# A minibinder against a cyclic nucleotide-binding domain

The starting design is a helical, 63-residue minibinder that lies against helices of a cyclic nucleotide-binding domain-containing protein from Verrucomicrobiota.

Target: MEKSSDSHCPSCDDALWAKLTLFAELNRDELQTLLHQSSREQFAAGAKIVSYGDEGYCMYVILRGSARVTVPSPEGEVELAVLKAGDFFGEVALVDDGPRTADVTALEDCELLCITRMTLGVLAGLQPGAAIHLLASIGRALVARLRVGHRKYMDLLSHPA

Starting design: MSRKEIIKFFISLFKILAEALGDDDLLDEAKDIFEEYEDSDDEGIEDFLEEILRILRRFRRRR

This is the structural model for those sequences.
């Protein structure tokens, strides 16, 4: 007889996601609401998750896996970042219906959360505190990215080899 | 994203949130801050975030 122990319970997976930095300020009910109002998508290693120039409608949060962010340039692809669980990308789609501004490619099998503008609106109506905390977390992460980008540029200037 | 792009992005997100909450006073309170930081110096993005969050925390108190 198969043991009925529930090592793969969906609630247990959600508790794991609660440890991700982007969700750290959300309590369990707020996180469950966000997860319920969002869709999950899976991408195999090597898959292009978003393509530069394509229309986009959601922000992605990496629940599991990692991804590489690149932009095209006259000299070829330029890597901007490597993202891991808890990181997000494609956030511009929340405020602008324009084209994607980068390519994002899965480096390993990924599970992603897709958050749309509608997701944010529904969350704000149901649990305003959750929406505020999520906004704060996004803001702090963008500031951290700005500082990391500046540091990488300064390192290149200091260590040209 | 550049600093200016991050500020504009956050302003847009704030407006989406304020509309969803139905609170025009949030937008009015934040308007001067948006104008100050949209053309501001190369420092202050953390200050911008903190001021916006302070306004949002007051909204929670009114609820």
């Amino acid at each position: 007889m198969e043991k009925s122990s529930d090592s793969h319970c969906p609630s247990c997976d959600d508790a794991l996601w609660a440890k991700l930095t982007l969700f750290a300020e959300l309590n369990r009910d707020e996180l469950q609401t966000l997860l319920h109002q969002s869709s999950r998508e899976q991408f195999a290693a090597g898959a292009k998750i978003v393509s530069y120039g394509d229309e986009g409608y959601c922000m992605y949060v990496i629940l599991r896996g990692s991804a590489r962010v690149t932009v095209p340039s006259p000299e070829g692809e330029v890597e901007l970042a490597v993202l891991k669980a808890g990181d997000f990308f494609g956030e511009v789609a929340l405020v602008d219906d324009g084209p994607r501004t980068a390519d994002v490619t899965a480096l390993e099998d990924c599970e992603l959360l897709c958050i749309t503008r509608m997701t944010l609106g529904v969350l704000a109506g149901l649990q305003p505190g959750a929406a505020i905390h999520l906004l704060a977390s996004i803001g702090r992460a963008l500031v951290a990215r700005l500082r990391v980008g500046h540091r990488k540029y300064m390192d290149l200037l200091s260590h040209p080899a | 994203m550049s600093r200016k792009e991050i500020i504009k992005f956050f302003i847009s997100l704030f407006k989406i949130l304020a509309e969803a909450l139905g609170d025009d006073d949030l937008l009015d309170e934040a308007k001067d801050i948006f104008e100050e930081y949209e053309d501001s110096d190369d420092e202050g993005i953390e200050d911008f975030l903190e001021e916006i969050l302070r306004i949002l925390r007051r909204f929670r108190r009114r609820r």

The binder's first helix sets Phe9, Phe10 and Leu13 against a nonpolar surface around target Val95, Leu135 and Leu142. Its third helix follows target Ile132 through Arg147, with Glu46 and Glu50 salt-bridged to target Arg147 and Arg140. Throughout, positions above 63 belong to the target, and lower ones to the binder unless stated.

All structures, and all verdicts on whether binding rises, falls or holds, are computed rather than measured. Each variant is built from and compared with the parent sequence, the best design so far.

## p.Phe9Asn + p.Leu13Ile + p.Phe14Tyr + p.Glu46Asp

This variant's predicted binding underperforms the parent sequence. No reliable pose emerges. In the parent, Phe9 covers Val92, Val95, Ile138 and Leu142, a greasy patch that probably suits polar asparagine poorly, though the other swaps may contribute.

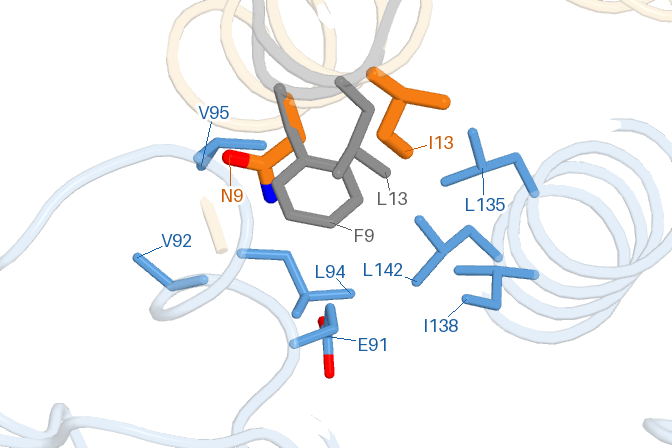
Positions of p.Phe9Asn + p.Leu13Ile near target Val95, Leu135 and Leu142, with old side chains gray, new ones orange and target residues blue. These views use one predicted model apiece and draw its polar contacts as dashes; a bond that most other predictions lack is treated as absent in the text.

## p.Ile16Trp + p.Leu53Ile + p.Arg57Glu + p.Arg60Ala

Introduce these swaps and predicted binding improves, giving a new parent sequence. Trp16 keeps Arg117 and trades Val95 for Leu120 and Gly121. Ile53 adds contact with Arg140, which Glu57 salt-bridges despite lying near target Glu25. Ala60 gives up a hydrogen bond to His133. The broad ring and complementary charge may outweigh that loss.

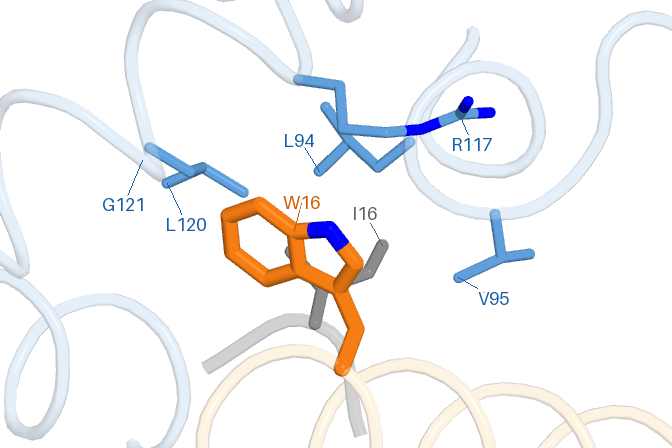
The p.Ile16Trp site with target Val95, Arg117, Leu120 and Gly121.

## p.Phe10Met + p.Ser12Arg

This pair is predicted to make the binder bind better, and both swaps carry forward. Met10 touches Leu135 and Gly139, as phenylalanine does. Arg12 stays against Val95, adding a hydrogen bond to its backbone and a salt bridge to Asp96. These are a plausible source of the gain, though neither swap is tested alone.

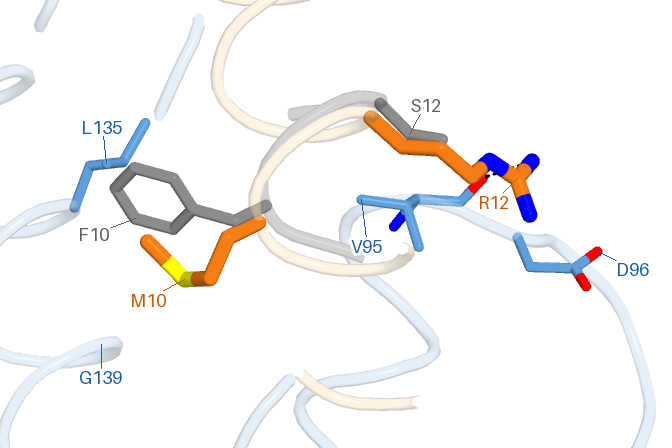
The p.Phe10Met + p.Ser12Arg sites with target Val95, Asp96, Leu135 and Gly139.

## p.Leu17Lys + p.Leu49Tyr

This variant's modelled binding falls far below the parent's, and its placement is uncertain. Lysine brings charge to where Leu17 meets Ala131, Ile132 and Leu135. Tyrosine may be too bulky for Leu49's place against Gly139, Arg140 and Val143.

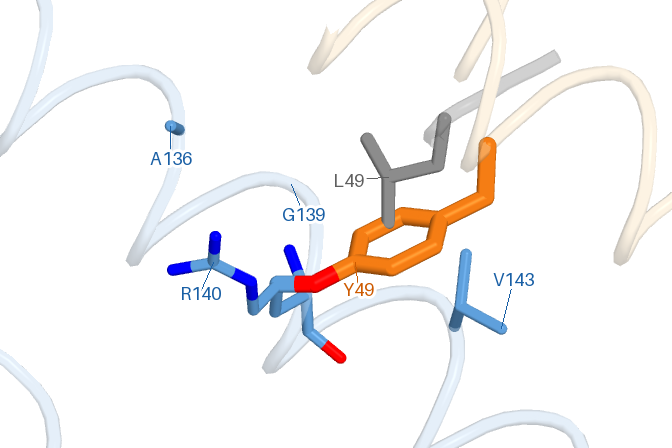
The p.Leu49Tyr site with target Gly139, Arg140 and Val143.

## p.Arg12Ser + p.Ile53Thr + p.Ala60Ile

Make these swaps and you get a steep decline in predicted binding. Ser12 retains Val95 packing but loses the backbone hydrogen bond and the Asp96 salt bridge. Thr53 leaves Arg140 and only grazes Ile132 and Ala136, while position 60 shifts from His133 to Pro128. The shorter side chains at 12 and 53 probably lack reach.

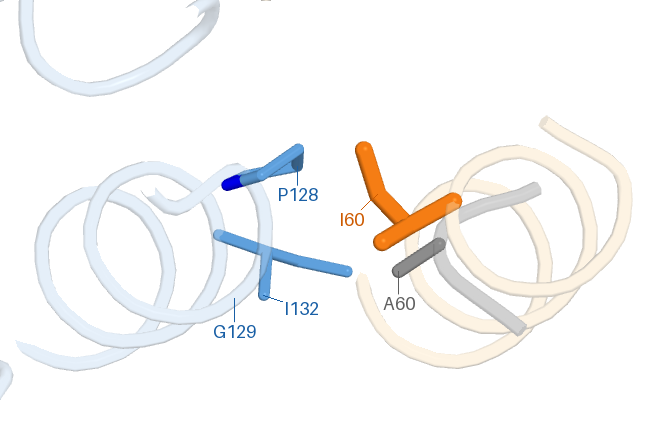
The p.Ala60Ile site with target Pro128, Gly129 and Ile132, the old binder overlaid on the new pose.

## p.Phe9Leu + p.Glu57Asp

These swaps are expected to make the binder bind worse. Asp57 preserves the Arg140 salt bridge. Leu9 keeps Glu91 and Val95 but no longer reaches Val92, Ile138 or Leu142, making the missing ring the likelier cause.

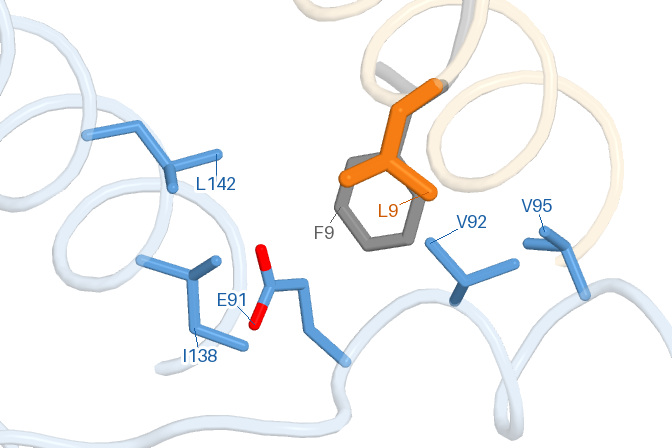
The p.Phe9Leu site with target Val92, Val95, Ile138 and Leu142.

## p.Met10Gln + p.Ala20Leu

This variant trails the parent sequence in computed binding. Gln10 replaces packing against Leu135 and Gly139 with a hydrogen bond to the Leu135 backbone, perhaps a poor exchange on a nonpolar surface. Leu20, though larger than alanine, still only brushes the target.

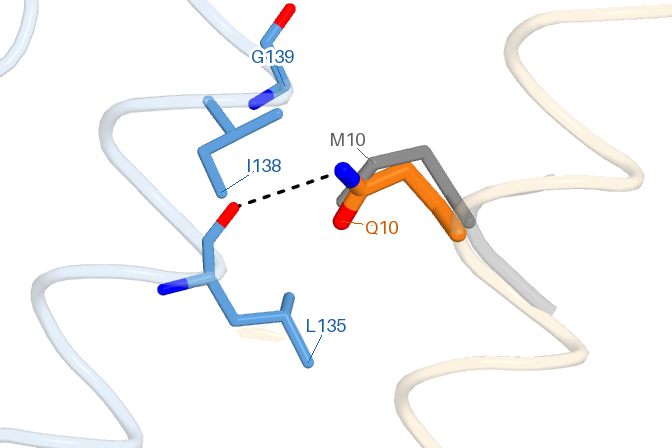
The p.Met10Gln site with target Leu135, Ile138 and Gly139.

## p.Arg12Gly + p.Leu17Glu + p.Arg63Tyr

Introduce this set and predicted binding drops sharply. Without a dependable pose, the reasons are inferred from the parent. Glycine removes Asp96's partner and may loosen the helix, while glutamate puts charge into Leu17's nonpolar site. Arg63 merely skims Pro128, and its replacement cannot be judged here.

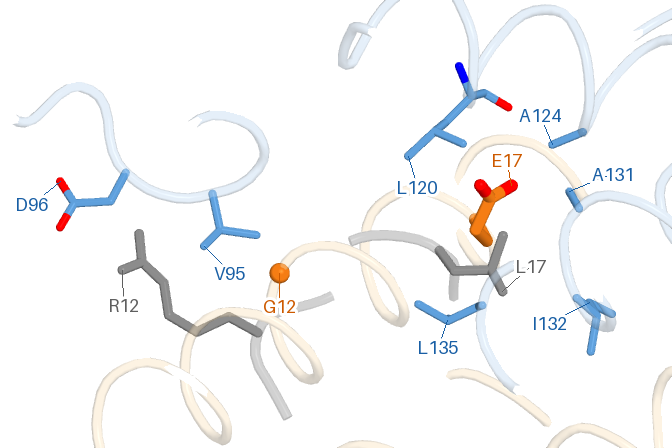
The p.Arg12Gly + p.Leu17Glu sites with target Asp96, Ala131, Ile132 and Leu135.

## p.Leu21Ser + p.Glu46Asp

Together these swaps weaken the binder's modelled grip. Ser21 loses leucine's contact with Ala124 and Pro128. Asp46 still salt-bridges Arg147 but stops packing against it and Val143, suggesting that keeping the charge does not make up for lost packing.

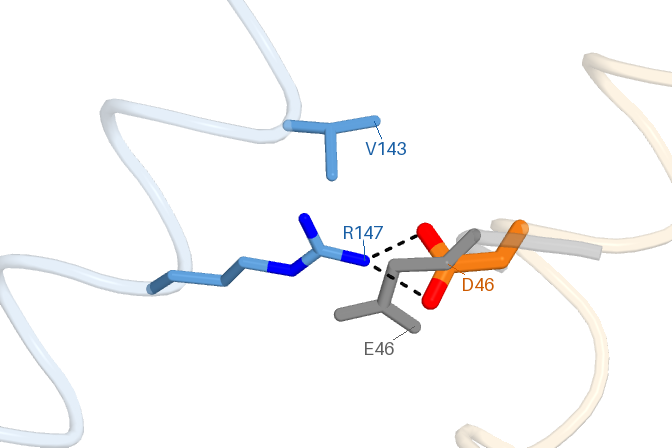
The p.Glu46Asp site with target Val143 and Arg147.

## p.Met10Thr + p.Leu49Gln + p.Leu56Phe

This variant's predicted binding underperforms the parent by a wide margin. Thr10 has no lasting target contact, Gln49 keeps only Gly139, and Phe56 holds Ile132 but loses Leu135. Thinner nonpolar coverage along this target helix probably explains the decline.

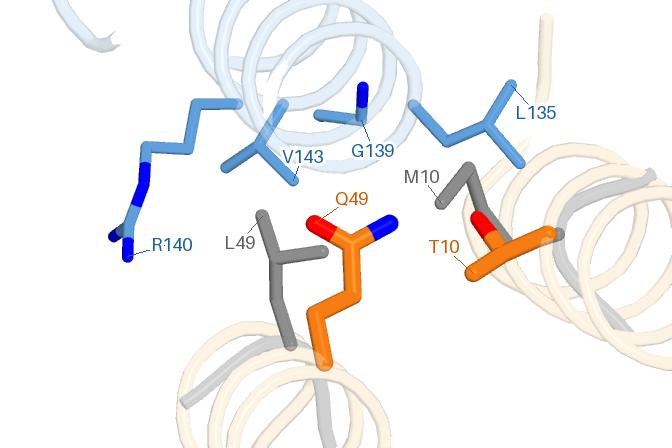
The p.Met10Thr + p.Leu49Gln sites with target Leu135, Gly139, Arg140 and Val143.

## p.Asp42Gly + p.Ile45Ala + p.Arg63Tyr

Make these swaps and you get a large improvement in predicted binding, so all enter the parent sequence. Tyr63 rests on Pro128 and Ile132, a nonpolar patch that arginine hardly reaches. Ala45 gives up Val143, and loop position 42 has no lasting target contact either way. Elsewhere, Met10 gains Leu142 and Phe14 gains Leu135, while some other contacts lapse. Both the new ring and a resettled interface may help.

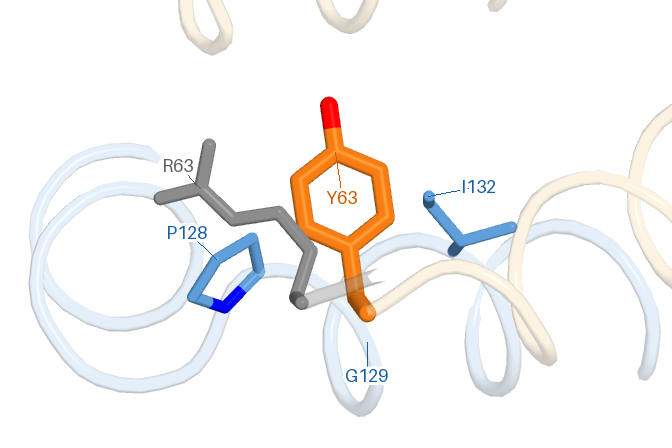
The p.Arg63Tyr site with target Pro128, Gly129 and Ile132.

## p.Leu49Met + p.Ile53Gly + p.Ala60Val + p.Tyr63Lys

This set is predicted to make the binder bind far worse. Met49 moves from Leu142 and Val143 to Gly139, Val60 loses His133, and Gly53 and Lys63 disengage. Lost packing along the third helix and tail is a likely cause, and glycine may also destabilize that helix.

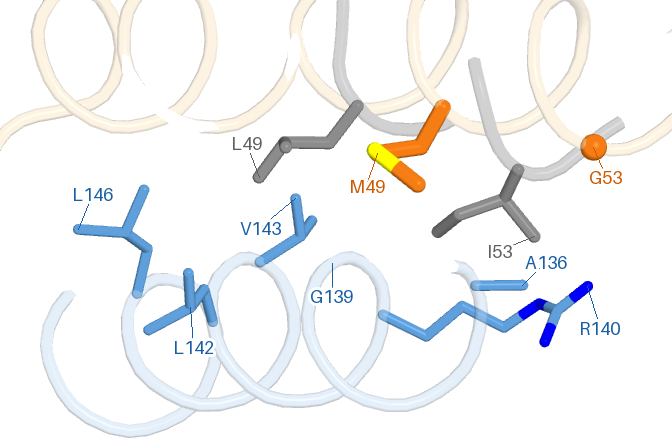
The p.Leu49Met + p.Ile53Gly sites with target Gly139, Arg140, Leu142 and Val143.

## p.Phe9Leu + p.Leu17Val + p.Glu50Pro + p.Ala60Ile

This variant's computed binding lags far behind the parent's. Leu9 again misses Val92, Ile138 and Leu142, and Val17 loses Ile132. Pro50 removes a salt bridge to Arg147 and may distort the helix. Ile60 keeps alanine's partners, so the other swaps look more responsible.

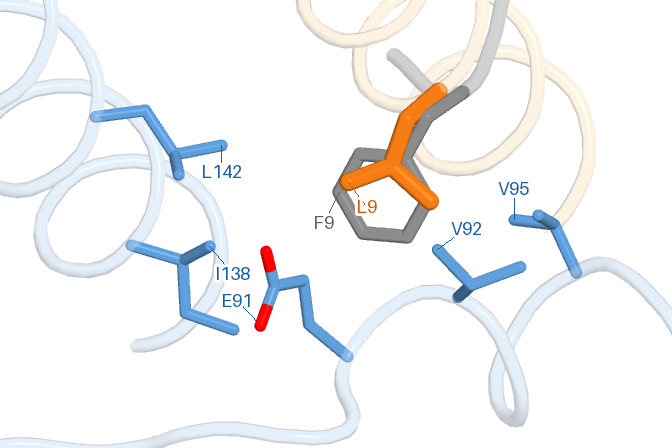
The p.Phe9Leu site with target Glu91, Val92, Val95, Ile138 and Leu142.

## p.Arg12Lys + p.Phe14Leu + p.Ala60His

Introduce these swaps and expected binding declines. Lys12 maintains the Asp96 salt bridge, and His60 adds a hydrogen bond to His133. However, Leu14 and Met10 lose Leu135, Trp16 loses Arg117, and Leu17 loses Ala131. Looser first-helix packing appears to outweigh the new bond.

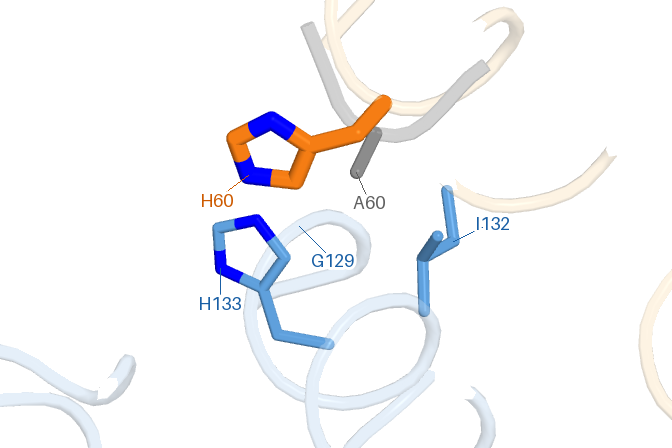
The p.Ala60His site with target Gly129, Ile132 and His133.

## p.Leu17Arg + p.Leu21Gln

This pair makes predicted binding much weaker, and the binder cannot be placed reliably. The parent's leucines cover Ala124, Pro128, Ala131, Ile132 and Leu135, a surface that probably offers charged or polar groups little in return for shedding water.

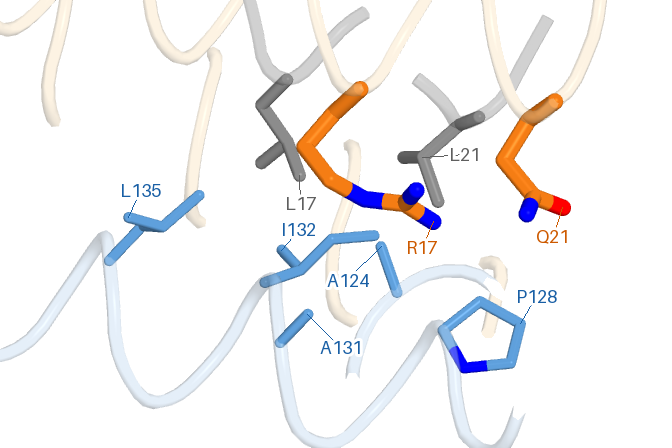
The p.Leu17Arg + p.Leu21Gln sites with target Ala124, Pro128, Ile132 and Leu135.

## p.Arg12Ser + p.Leu17Val + p.Leu21Met + p.Glu50Asp

This variant's modelled binding falls far short of the parent's. Met21 preserves leucine's contacts, but Val17 retains only Leu135. Ser12 and Asp50 lose the salt bridges to Asp96 and Arg147, respectively. Shortening several side chains plausibly adds up to the loss.

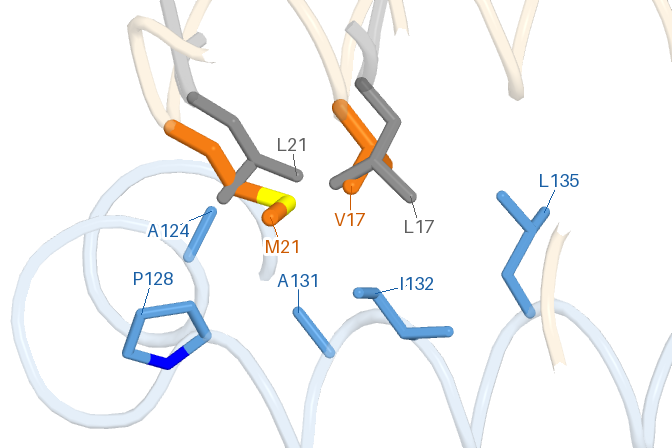
The p.Leu17Val + p.Leu21Met sites with target Ala124, Pro128, Ile132 and Leu135.

## The final design

The best design overall comes from the p.Asp42Gly + p.Ile45Ala + p.Arg63Tyr variant, which inherits p.Ile16Trp + p.Leu53Ile + p.Arg57Glu + p.Arg60Ala and p.Phe10Met + p.Ser12Arg. It is predicted to bind far better than the starting design, with a confidently modelled interface.

Final design: MSRKEIIKFMIRLFKWLAEALGDDDLLDEAKDIFEEYEDSDGEGAEDFLEEIIRILERFARRY

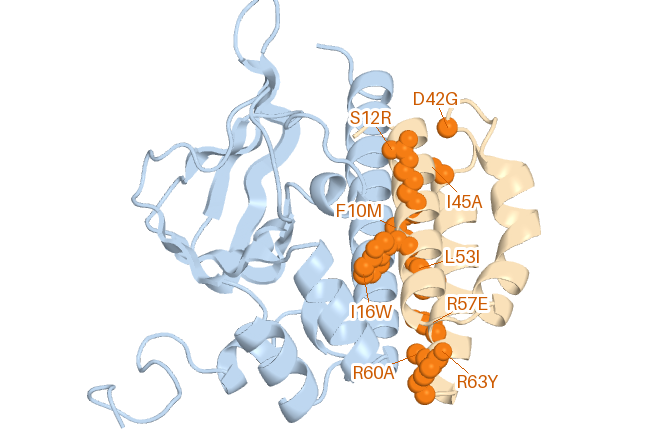
The final complex, with the target pale blue, the binder pale orange and side chains that differ from the start as orange spheres.

## What this target wants

The predictions favor a continuous nonpolar face on the binder's first helix: an aromatic ring at 9, methionine at 10, phenylalanine at 14, tryptophan at 16 and leucines at 13, 17 and 21. Alongside it, they favor Leu49, Ile53 and Leu56 against the target helix bearing Ile132 and Val143, with Tyr63 covering Pro128. Alanine suffices at 60.

The favored charges complement the target's: Arg12 for Asp96, Glu57 for Arg140, and Glu46 and Glu50 for Arg147.

Because swaps come in groups, each preference is an inference. The clearest warning is against charge at 17, where every such variant loses a reliable pose. The predictions also discourage shrinking 9, 12, 17 or 53, placing polar side chains at 10, 21 or 49, shortening the glutamates, and putting glycine or proline within the contacting helices.